# Minibinder design review: a Leptospira SnoaL-like domain protein

The target is a SnoaL-like domain-containing protein from Leptospira.

Target sequence: MNAQSIRKKVNRLNEMILAGNVIEAFQEFYHPAVVMQENTQNPTVGFEENLAREKDFVAKVKWNLEKVLGTIVDEENNRSIVEWELDYVHKEWGHIKATQASVQTWKDGKIFHERFYYTVK

Starting minibinder sequence: SVEDMSLEDLEELIGNLERELAELEAREEEMDATFDPETATPQEKIDYKQRKKRRKKVAKKLKRVKRIYEEKKQQEQQQ

The two are predicted to dock like this:
């Protein structure tokens, strides 16, 4: 019996991210066929392509603040929303402050779709 | 890796790639009809080139994944 609900998985995922274990969290919780998208930009399809993007980001940032503001889970529809407050310096983008929502759709215990919503200036 | 994916997961990946390719092809057709190099901004020229490059890359990956899927499907039918 699968003892883990989506809420438990999202809480564990967030915990790993906050501990700096971003790549490990990605490998544990993301579907091999995952699609990830930022706002209205072109999506990135596939585990390997999205993992490469995560690795590139992690290698280039220094965190000032990374905080979960709230987590909403809809177990019936296999969806979750995590609100983040982010403050970091990126080697190429400079100082970035953002509030963002990550909207996740789960399939077979893993994130199959994730879309980030945030304001661009 | 793609070679290690189950048949079910490969089917999902193929579907997602096909949807992405269709979107990129529709966008490219739209851009080809309206793109004017005399009036395009530098950013528009960059975006145009990058979208074509991405469409080609996705199409190549889709072809590779389909080949792997068919080979694995044939293998599992042979037991």
């Amino acid at each position: 019996m699968n003892a883990q609900s989506i809420r438990k998985k999202v809480n564990r995922l967030n915990e790993m991210i906050l501990a700096g274990n971003v790549i490990e969290a990605f490998q544990e919780f993301y579907h091999p066929a995952v699609v990830m998208q930022e706002n209205t930009q072109n999506p990135t399809v596939g585990f390997e392509e999205n993992l490469a993007r995560e690795k590139d980001f992690v290698a280039k940032v220094k965190w000032n603040l990374e905080k979960v503001l709230g987590t909403i889970v809809d177990e019936e529809n296999n969806r979750s929303i995590v609100e983040w407050e982010l403050d970091y310096v990126h080697k190429e983008w400079g100082h970035i402050k953002a509030t963002q929502a990550s909207v996740q759709t789960w399939k077979d215990g893993k994130i199959f779709h994730e879309r980030f919503y945030y304001t661009v200036k | 890796s793609v070679e290690d994916m189950s048949l079910e997961d490969l089917e999902e990946l193929i579907g997602n790639l096909e949807r992405e390719l269709a979107e990129l092809e529709a966008r490219e057709e739209e851009m080809d009809a309206t793109f004017d190099p005399e009036t395009a901004t530098p950013q528009e020229k960059i975006d145009y080139k990058q979208r074509k490059k991405r469409r080609k890359k996705v199409a190549k990956k889709l072809k590779r994944v389909k080949r792997i899927y068919e080979e694995k499907k044939q293998q599992e039918q042979q037991q």

All structures and binding outcomes here are computed predictions, and none has been measured in an experiment.

## The N-terminal loop and helix 1

When M5Q/L24Q is introduced into the starting binder, which serves as the first working design, predicted binding is essentially unchanged. Binder M5, in the N-terminal loop, rests against target P32, while L24 on helix 1 only grazes target N42. Both mutations trade a hydrophobic side chain for a polar amide. The tie suggests that neither contact contributes much at this stage, although the variant cannot be placed reliably on the target. The working design stays as it is.

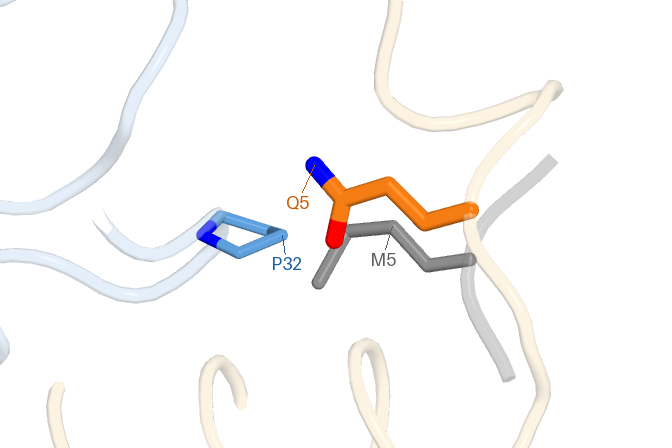
Binder mutation M5Q beside target P32, with the old side chain in gray, the new one in orange and the target in blue. The close-ups each come from a single predicted structure, whose polar contacts are dashed; the text follows the consensus of the predictions, so the two can differ.

Benchmarked against the working design, the L7P variant ranks about equally for predicted binding. Binder position 7 makes no lasting contact with the target as either leucine or proline. Proline usually disrupts a helix, but it is better tolerated in the first turn, which may be why it does no evident harm so early in helix 1. The mutation is not kept.

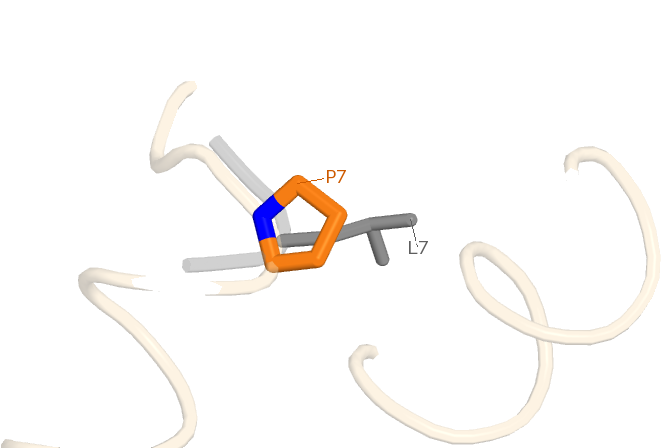
Binder mutation L7P, with no target residue near enough to be drawn.

With S1K/N16L in place, the binder is predicted to underperform the working design. Binder S1 only brushes target E48, whereas N16 on helix 1 hydrogen-bonds to the backbone of target A33 and lies against target V35. Leucine is close to asparagine in size, but its side chain cannot form that bond. This makes N16L the likelier cause, though the mutations are tested together and the variant's placement is uncertain.

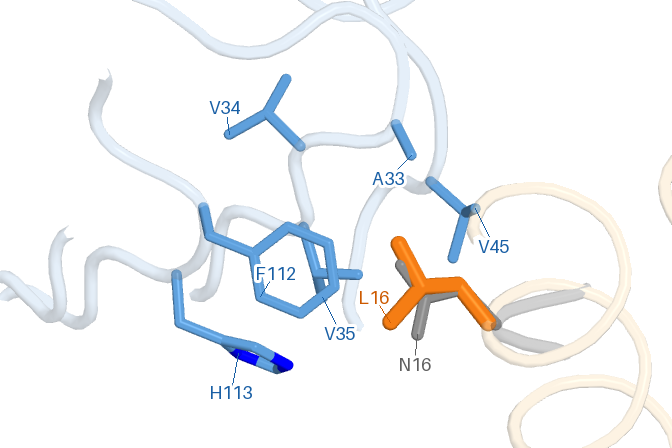
Binder mutation N16L, overlaid on the earlier design's pose, near target A33, V35 and F112.

Introducing E12V into the working design weakens predicted binding. Binder E12, on helix 1, lies against target K107 and F112 and forms a salt bridge with the lysine. The variant has no dependable modelled position, but a short, branched, uncharged valine plausibly gives up the charge pairing without offering enough surface in return.

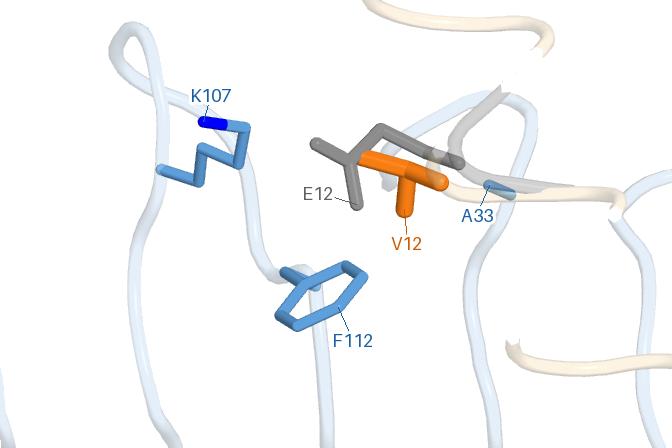
Binder mutation E12V with target A33, K107 and F112.

## Helix 2 and the target loop around N42

Compared with the working design, the R51E/R54A variant ranks higher for predicted binding. On binder helix 2, R51 hydrogen-bonds to target N42, and glutamate keeps a bond to that residue, whose amide can both donate and accept. Binder R54 leans on target N42 and bonds to the backbone of target P43, while alanine hardly reaches N42.

New contacts appear elsewhere: binder E20 meets target P43, and binder K61 bonds to the backbone of target V45. Removing two long arginines may let the helices settle more favorably, but neither mutation can be credited alone. R51E/R54A is carried forward into the working design.

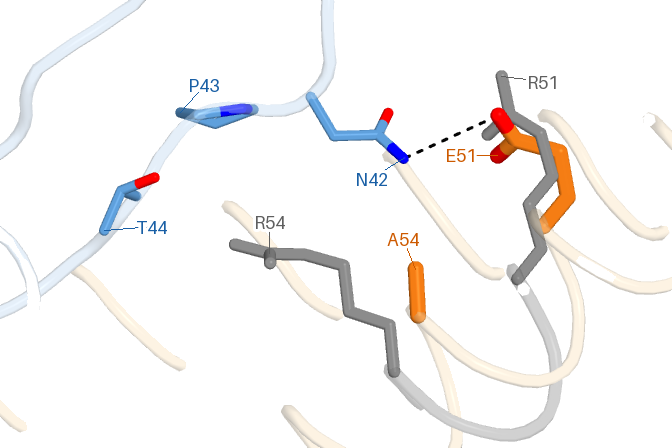
Binder mutations R51E/R54A beside target N42, P43 and T44.

## Helix 1 and the target surface around A33 and F112

With L13Q/L17I in place, the binder is expected to fall far short of the working design. Binder L13 and L17 sit one turn apart and cover target A33 and V45, respectively. Glutamine brings a polar group into this small hydrophobic patch, and isoleucine moves the side-chain branch closer to the backbone. Either could spoil the fit, and no reliable complex emerges to distinguish them.

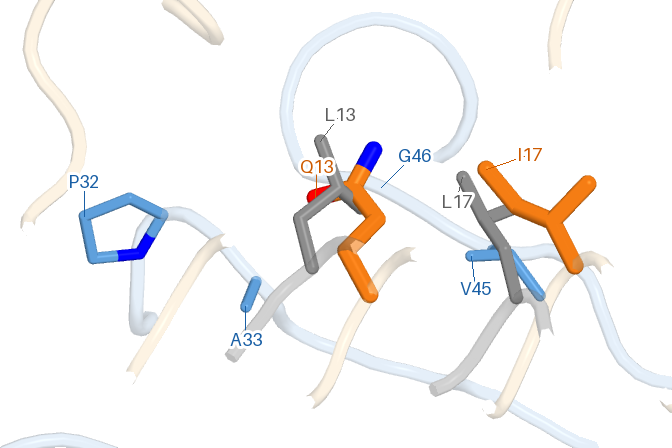
Binder mutations L13Q/L17I with target P32, A33, V45 and G46.

When E12M/L13V is introduced, predicted binding is greatly weakened. Methionine cannot reproduce the salt bridge from binder E12 to target K107, and valine has less reach than L13 toward target A33. The variant's position is unresolved, so these explanations rest on chemistry, and the loss cannot be divided between the two mutations.

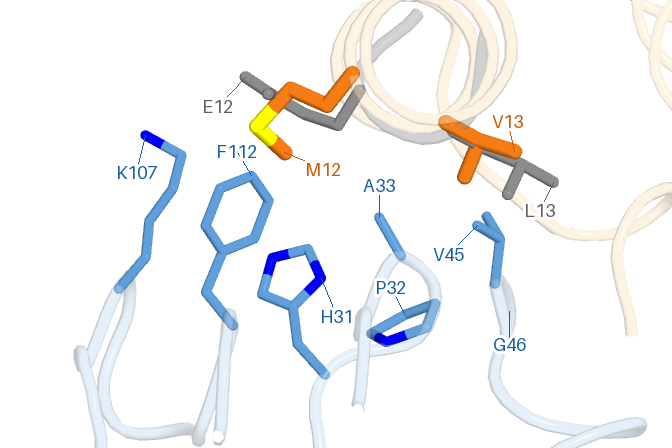
Binder mutations E12M/L13V among target residues including A33, K107 and F112.

Set against the working design, the N16L/R27K variant ranks far lower for predicted binding. Leucine again removes the binder amide that bonds to target A33. Further along helix 1, binder R27 hydrogen-bonds to target N42, and lysine keeps its charge but lacks its broad, flat set of donors. With no trustworthy placement for the variant, the role of R27K remains unclear.

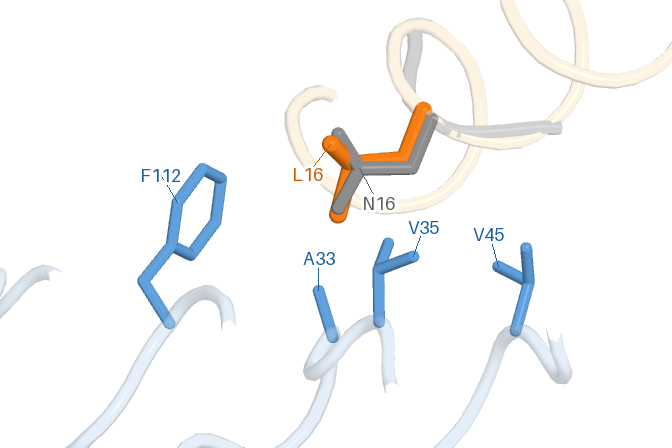
Binder mutation N16L, superimposed on the earlier design's pose, with target A33, V35, V45 and F112.

With N16L alone, the binder is predicted to underperform the working design by a wide margin. This design isolates the mutation and shows that it is enough to leave the complex poorly defined. The likely reason is the lost bond from binder N16 to the backbone of target A33. A backbone polar group covered by an interface needs a partner to replace water, and leucine offers none.

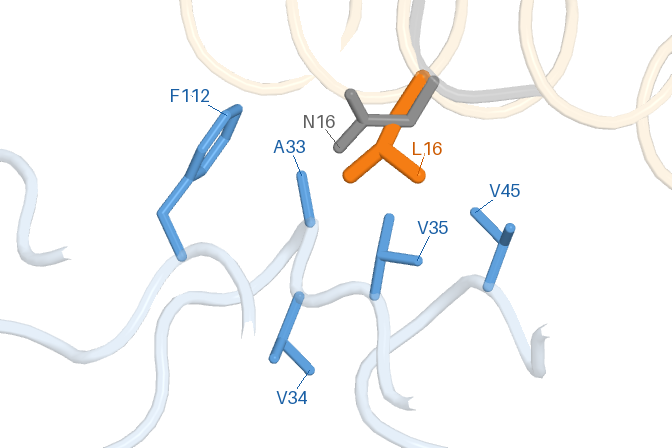
Binder mutation N16L, laid onto the earlier design's pose, near target A33, V34, V35, V45 and F112.

When E12D is introduced into the working design, predicted binding improves. Aspartate is one methylene shorter than glutamate, yet it keeps the salt bridge to target K107 and the contact with target F112. Its packing shifts from K107 to target H31, and binder N16 now also touches F112. The shorter side chain may allow a snugger fit, apparently enough to outweigh its closeness to the negative charge of target D108. E12D joins the working design.

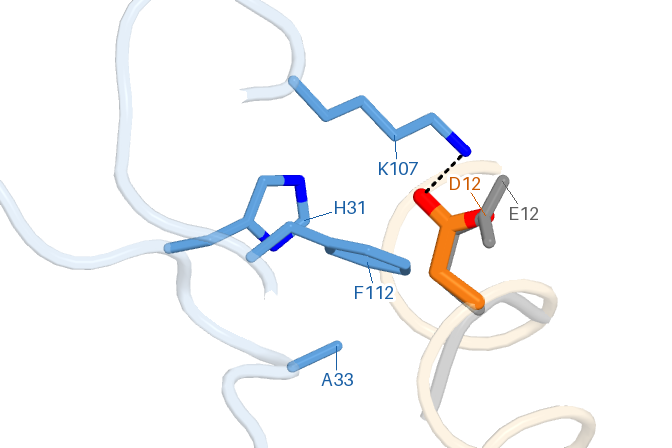
Binder mutation E12D with target H31, A33, K107 and F112.

Benchmarked against this working design, the L13S/E20L variant ranks far lower for predicted binding. The small, polar serine loses the hold that binder L13 has on target A33. The binder adopts a different pose, in which position 20 leaves target P43 and V45 and, as leucine, meets target P32, F47 and E48. Removing one hydrophobic side chain and adding another two turns away may encourage this rearrangement, but their separate effects are unknown.

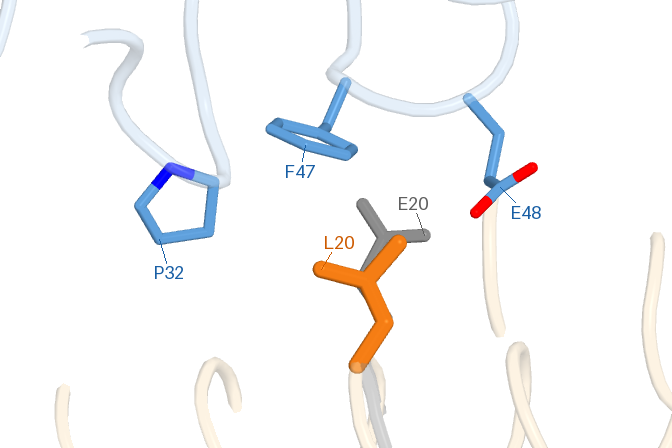
Binder mutation E20L near target P32, F47 and E48, with the old binder laid onto the new pose.

With D12F in place, the binder is predicted to roughly match the working design. Phenylalanine lies against target K107 and F112, giving up the salt bridge but also ending the charge repulsion with target D108. Contacts from binder D9 to target P32 and from binder N16 to target F112 disappear. A negative charge therefore seems dispensable at position 12 if a large ring supplies packing that valine presumably cannot. The working design keeps D12.

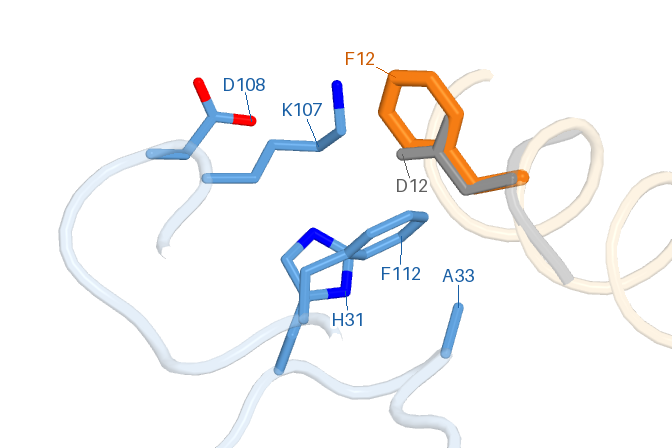
Binder mutation D12F with target H31, A33, K107, D108 and F112.

Introducing N16F sharply weakens predicted binding. In the working design, binder N16 fits against target V35 and F112 while bonding to the backbone of target A33. Those hydrophobic neighbors might seem to invite an aromatic ring, but phenylalanine lacks the amide and needs more room. The variant has no well-defined position on the target.

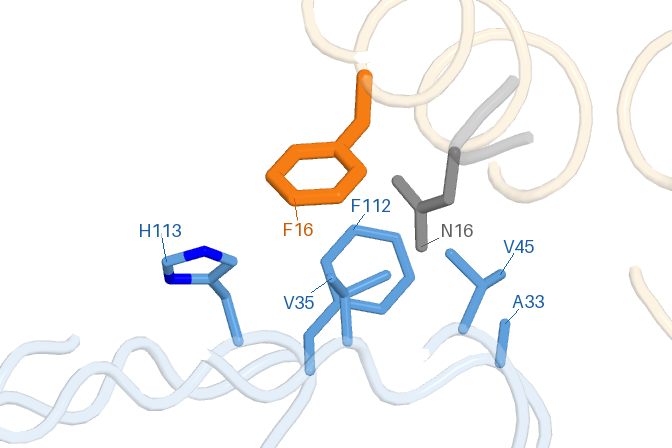
Binder mutation N16F beside target A33, V35, V45, F112 and H113.

Relative to the working design, the N16W variant ranks far lower for predicted binding. Tryptophan does have a hydrogen-bond donor, but it sits in a bulky, rigid ring, and again no reliable complex is modelled. Taken together, leucine, phenylalanine and tryptophan suggest that binder position 16 needs a compact polar group with the geometry to meet the backbone of target A33.

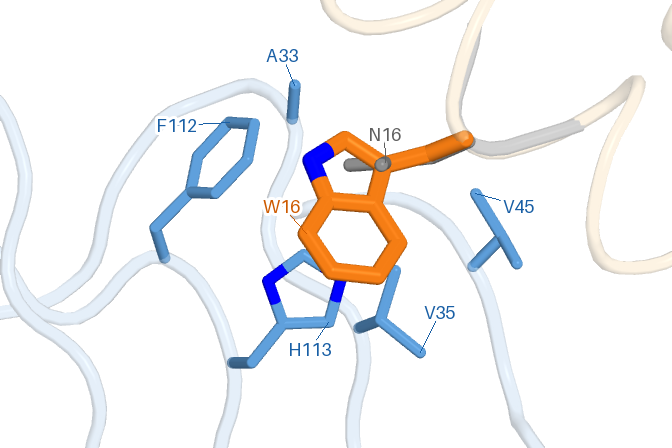
Binder mutation N16W, overlaid on the earlier design's pose, near target A33, V35 and F112.

## Helix 1 and the target stretch from Q37 to V45

With E20A/K49R in place, the binder is predicted to outbind the working design. Binder E20 presses against target P43 and V45, whereas alanine only skims them. Nearby residues gain contacts: binder E23 bonds to target Q37 and rests on P43, and binder L24 settles against target N42.

Binder position 49, on helix 2, makes no persistent target contact as lysine or arginine. The contacts thus suggest that a smaller residue at position 20 lets helix 1 approach the loop, although no design separates the two mutations. Both enter the working design.

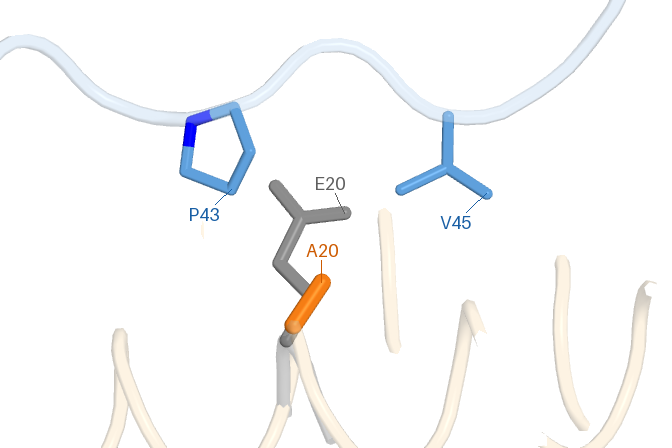
Binder mutation E20A beside target P43 and V45.

When A20M/R27L is introduced, predicted binding drops steeply. Binder R27 hydrogen-bonds to target N42 and to the backbone of target T40 and Q41, and leucine keeps none of these contacts. Methionine restores packing against target P43 and V45, but the contacts just gained by binder E23 and L24 vanish. This fits the idea that bulk at position 20 holds the helix away, though the lost arginine bonds could also account for the drop.

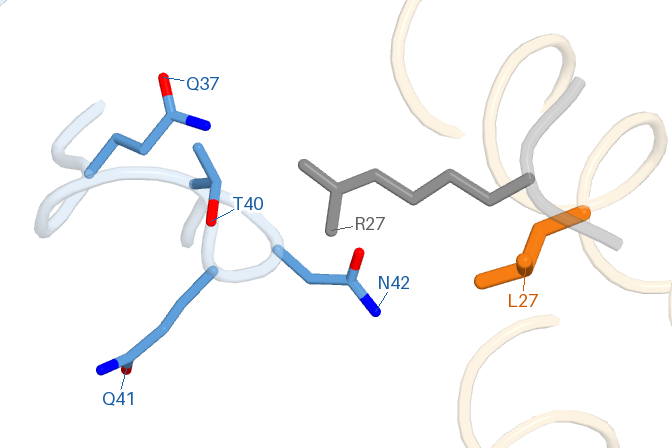
Binder mutation R27L with target Q37, T40, Q41 and N42.

Compared with the working design, the L13W/R27N variant ranks far lower for predicted binding. Tryptophan spreads across target H31, A33 and F112, while asparagine keeps the bonds to target T40 and N42 but loses the one to Q41. The binder shifts, and its M5 leaves target P32.

Some changes look favorable, including a salt bridge from binder D9 to target K107 and a bond from binder N16 to the backbone of target F112, so the contacts do not readily explain a loss this large. The big ring may displace helix 1, or the shorter residue at position 27 may hold the loop less well.

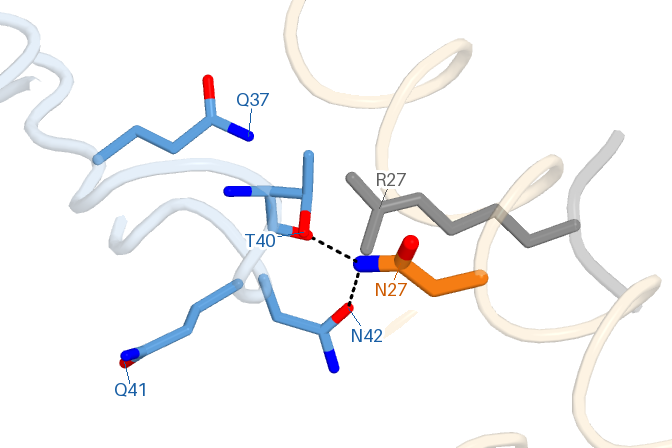
Binder mutation R27N with target Q37, T40, Q41 and N42.

With L17F in place, the binder is expected to perform about as well as the working design. Phenylalanine covers target V45 as leucine does, while binder K61 loses its bond to the V45 backbone and its packing against target E49. The site seems to accept a larger hydrophobic residue without net benefit, and L17 stays.

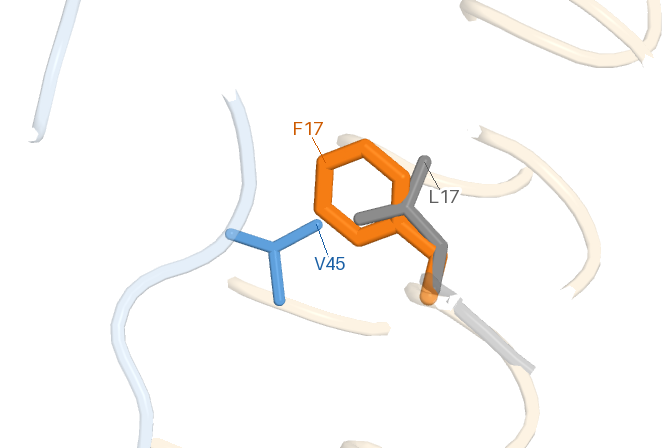
Binder mutation L17F beside target V45.

## The whole interface

The best design of the series carries E12D/E20A/K49R/R51E/R54A. It ranks far above the starting design for predicted binding, and its interface is modelled with confidence.

Final sequence: SVEDMSLEDLEDLIGNLERALAELEAREEEMDATFDPETATPQEKIDYRQEKKARKKVAKKLKRVKRIYEEKKQQEQQQ

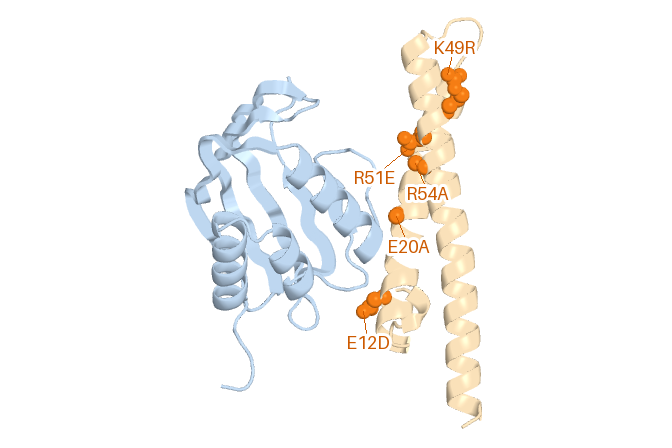
The whole final complex, with the target in pale blue, the binder in pale orange and the side chains that differ from the start as orange spheres.

The predictions favor a binder whose helix 1 combines small hydrophobic contacts with hydrogen bonds to the backbone of the target's loops. The clearest preference is for asparagine at binder position 16, bonded to target A33 and lying against V35 and F112. Beside it, they favor leucine at position 13 over target A33, and leucine or phenylalanine at position 17 over target V45. At binder position 12, aspartate paired with target K107 is preferred to glutamate, and phenylalanine does about as well as aspartate.

Further along, the favored arrangement has alanine at binder position 20, with E23 reaching target Q37, L24 against target N42, and R27 bonding to target T40, Q41 and N42. On binder helix 2, E51 with A54 is preferred to two arginines, and K61 forms a salt bridge with target E49.

The predictions argue most directly against hydrophobic or aromatic residues at binder position 16 and valine at position 12. Every design that replaces binder L13 or R27, or puts leucine or methionine at position 20, also fares far worse. Each of those carries two mutations, so the individual preferences are less certain.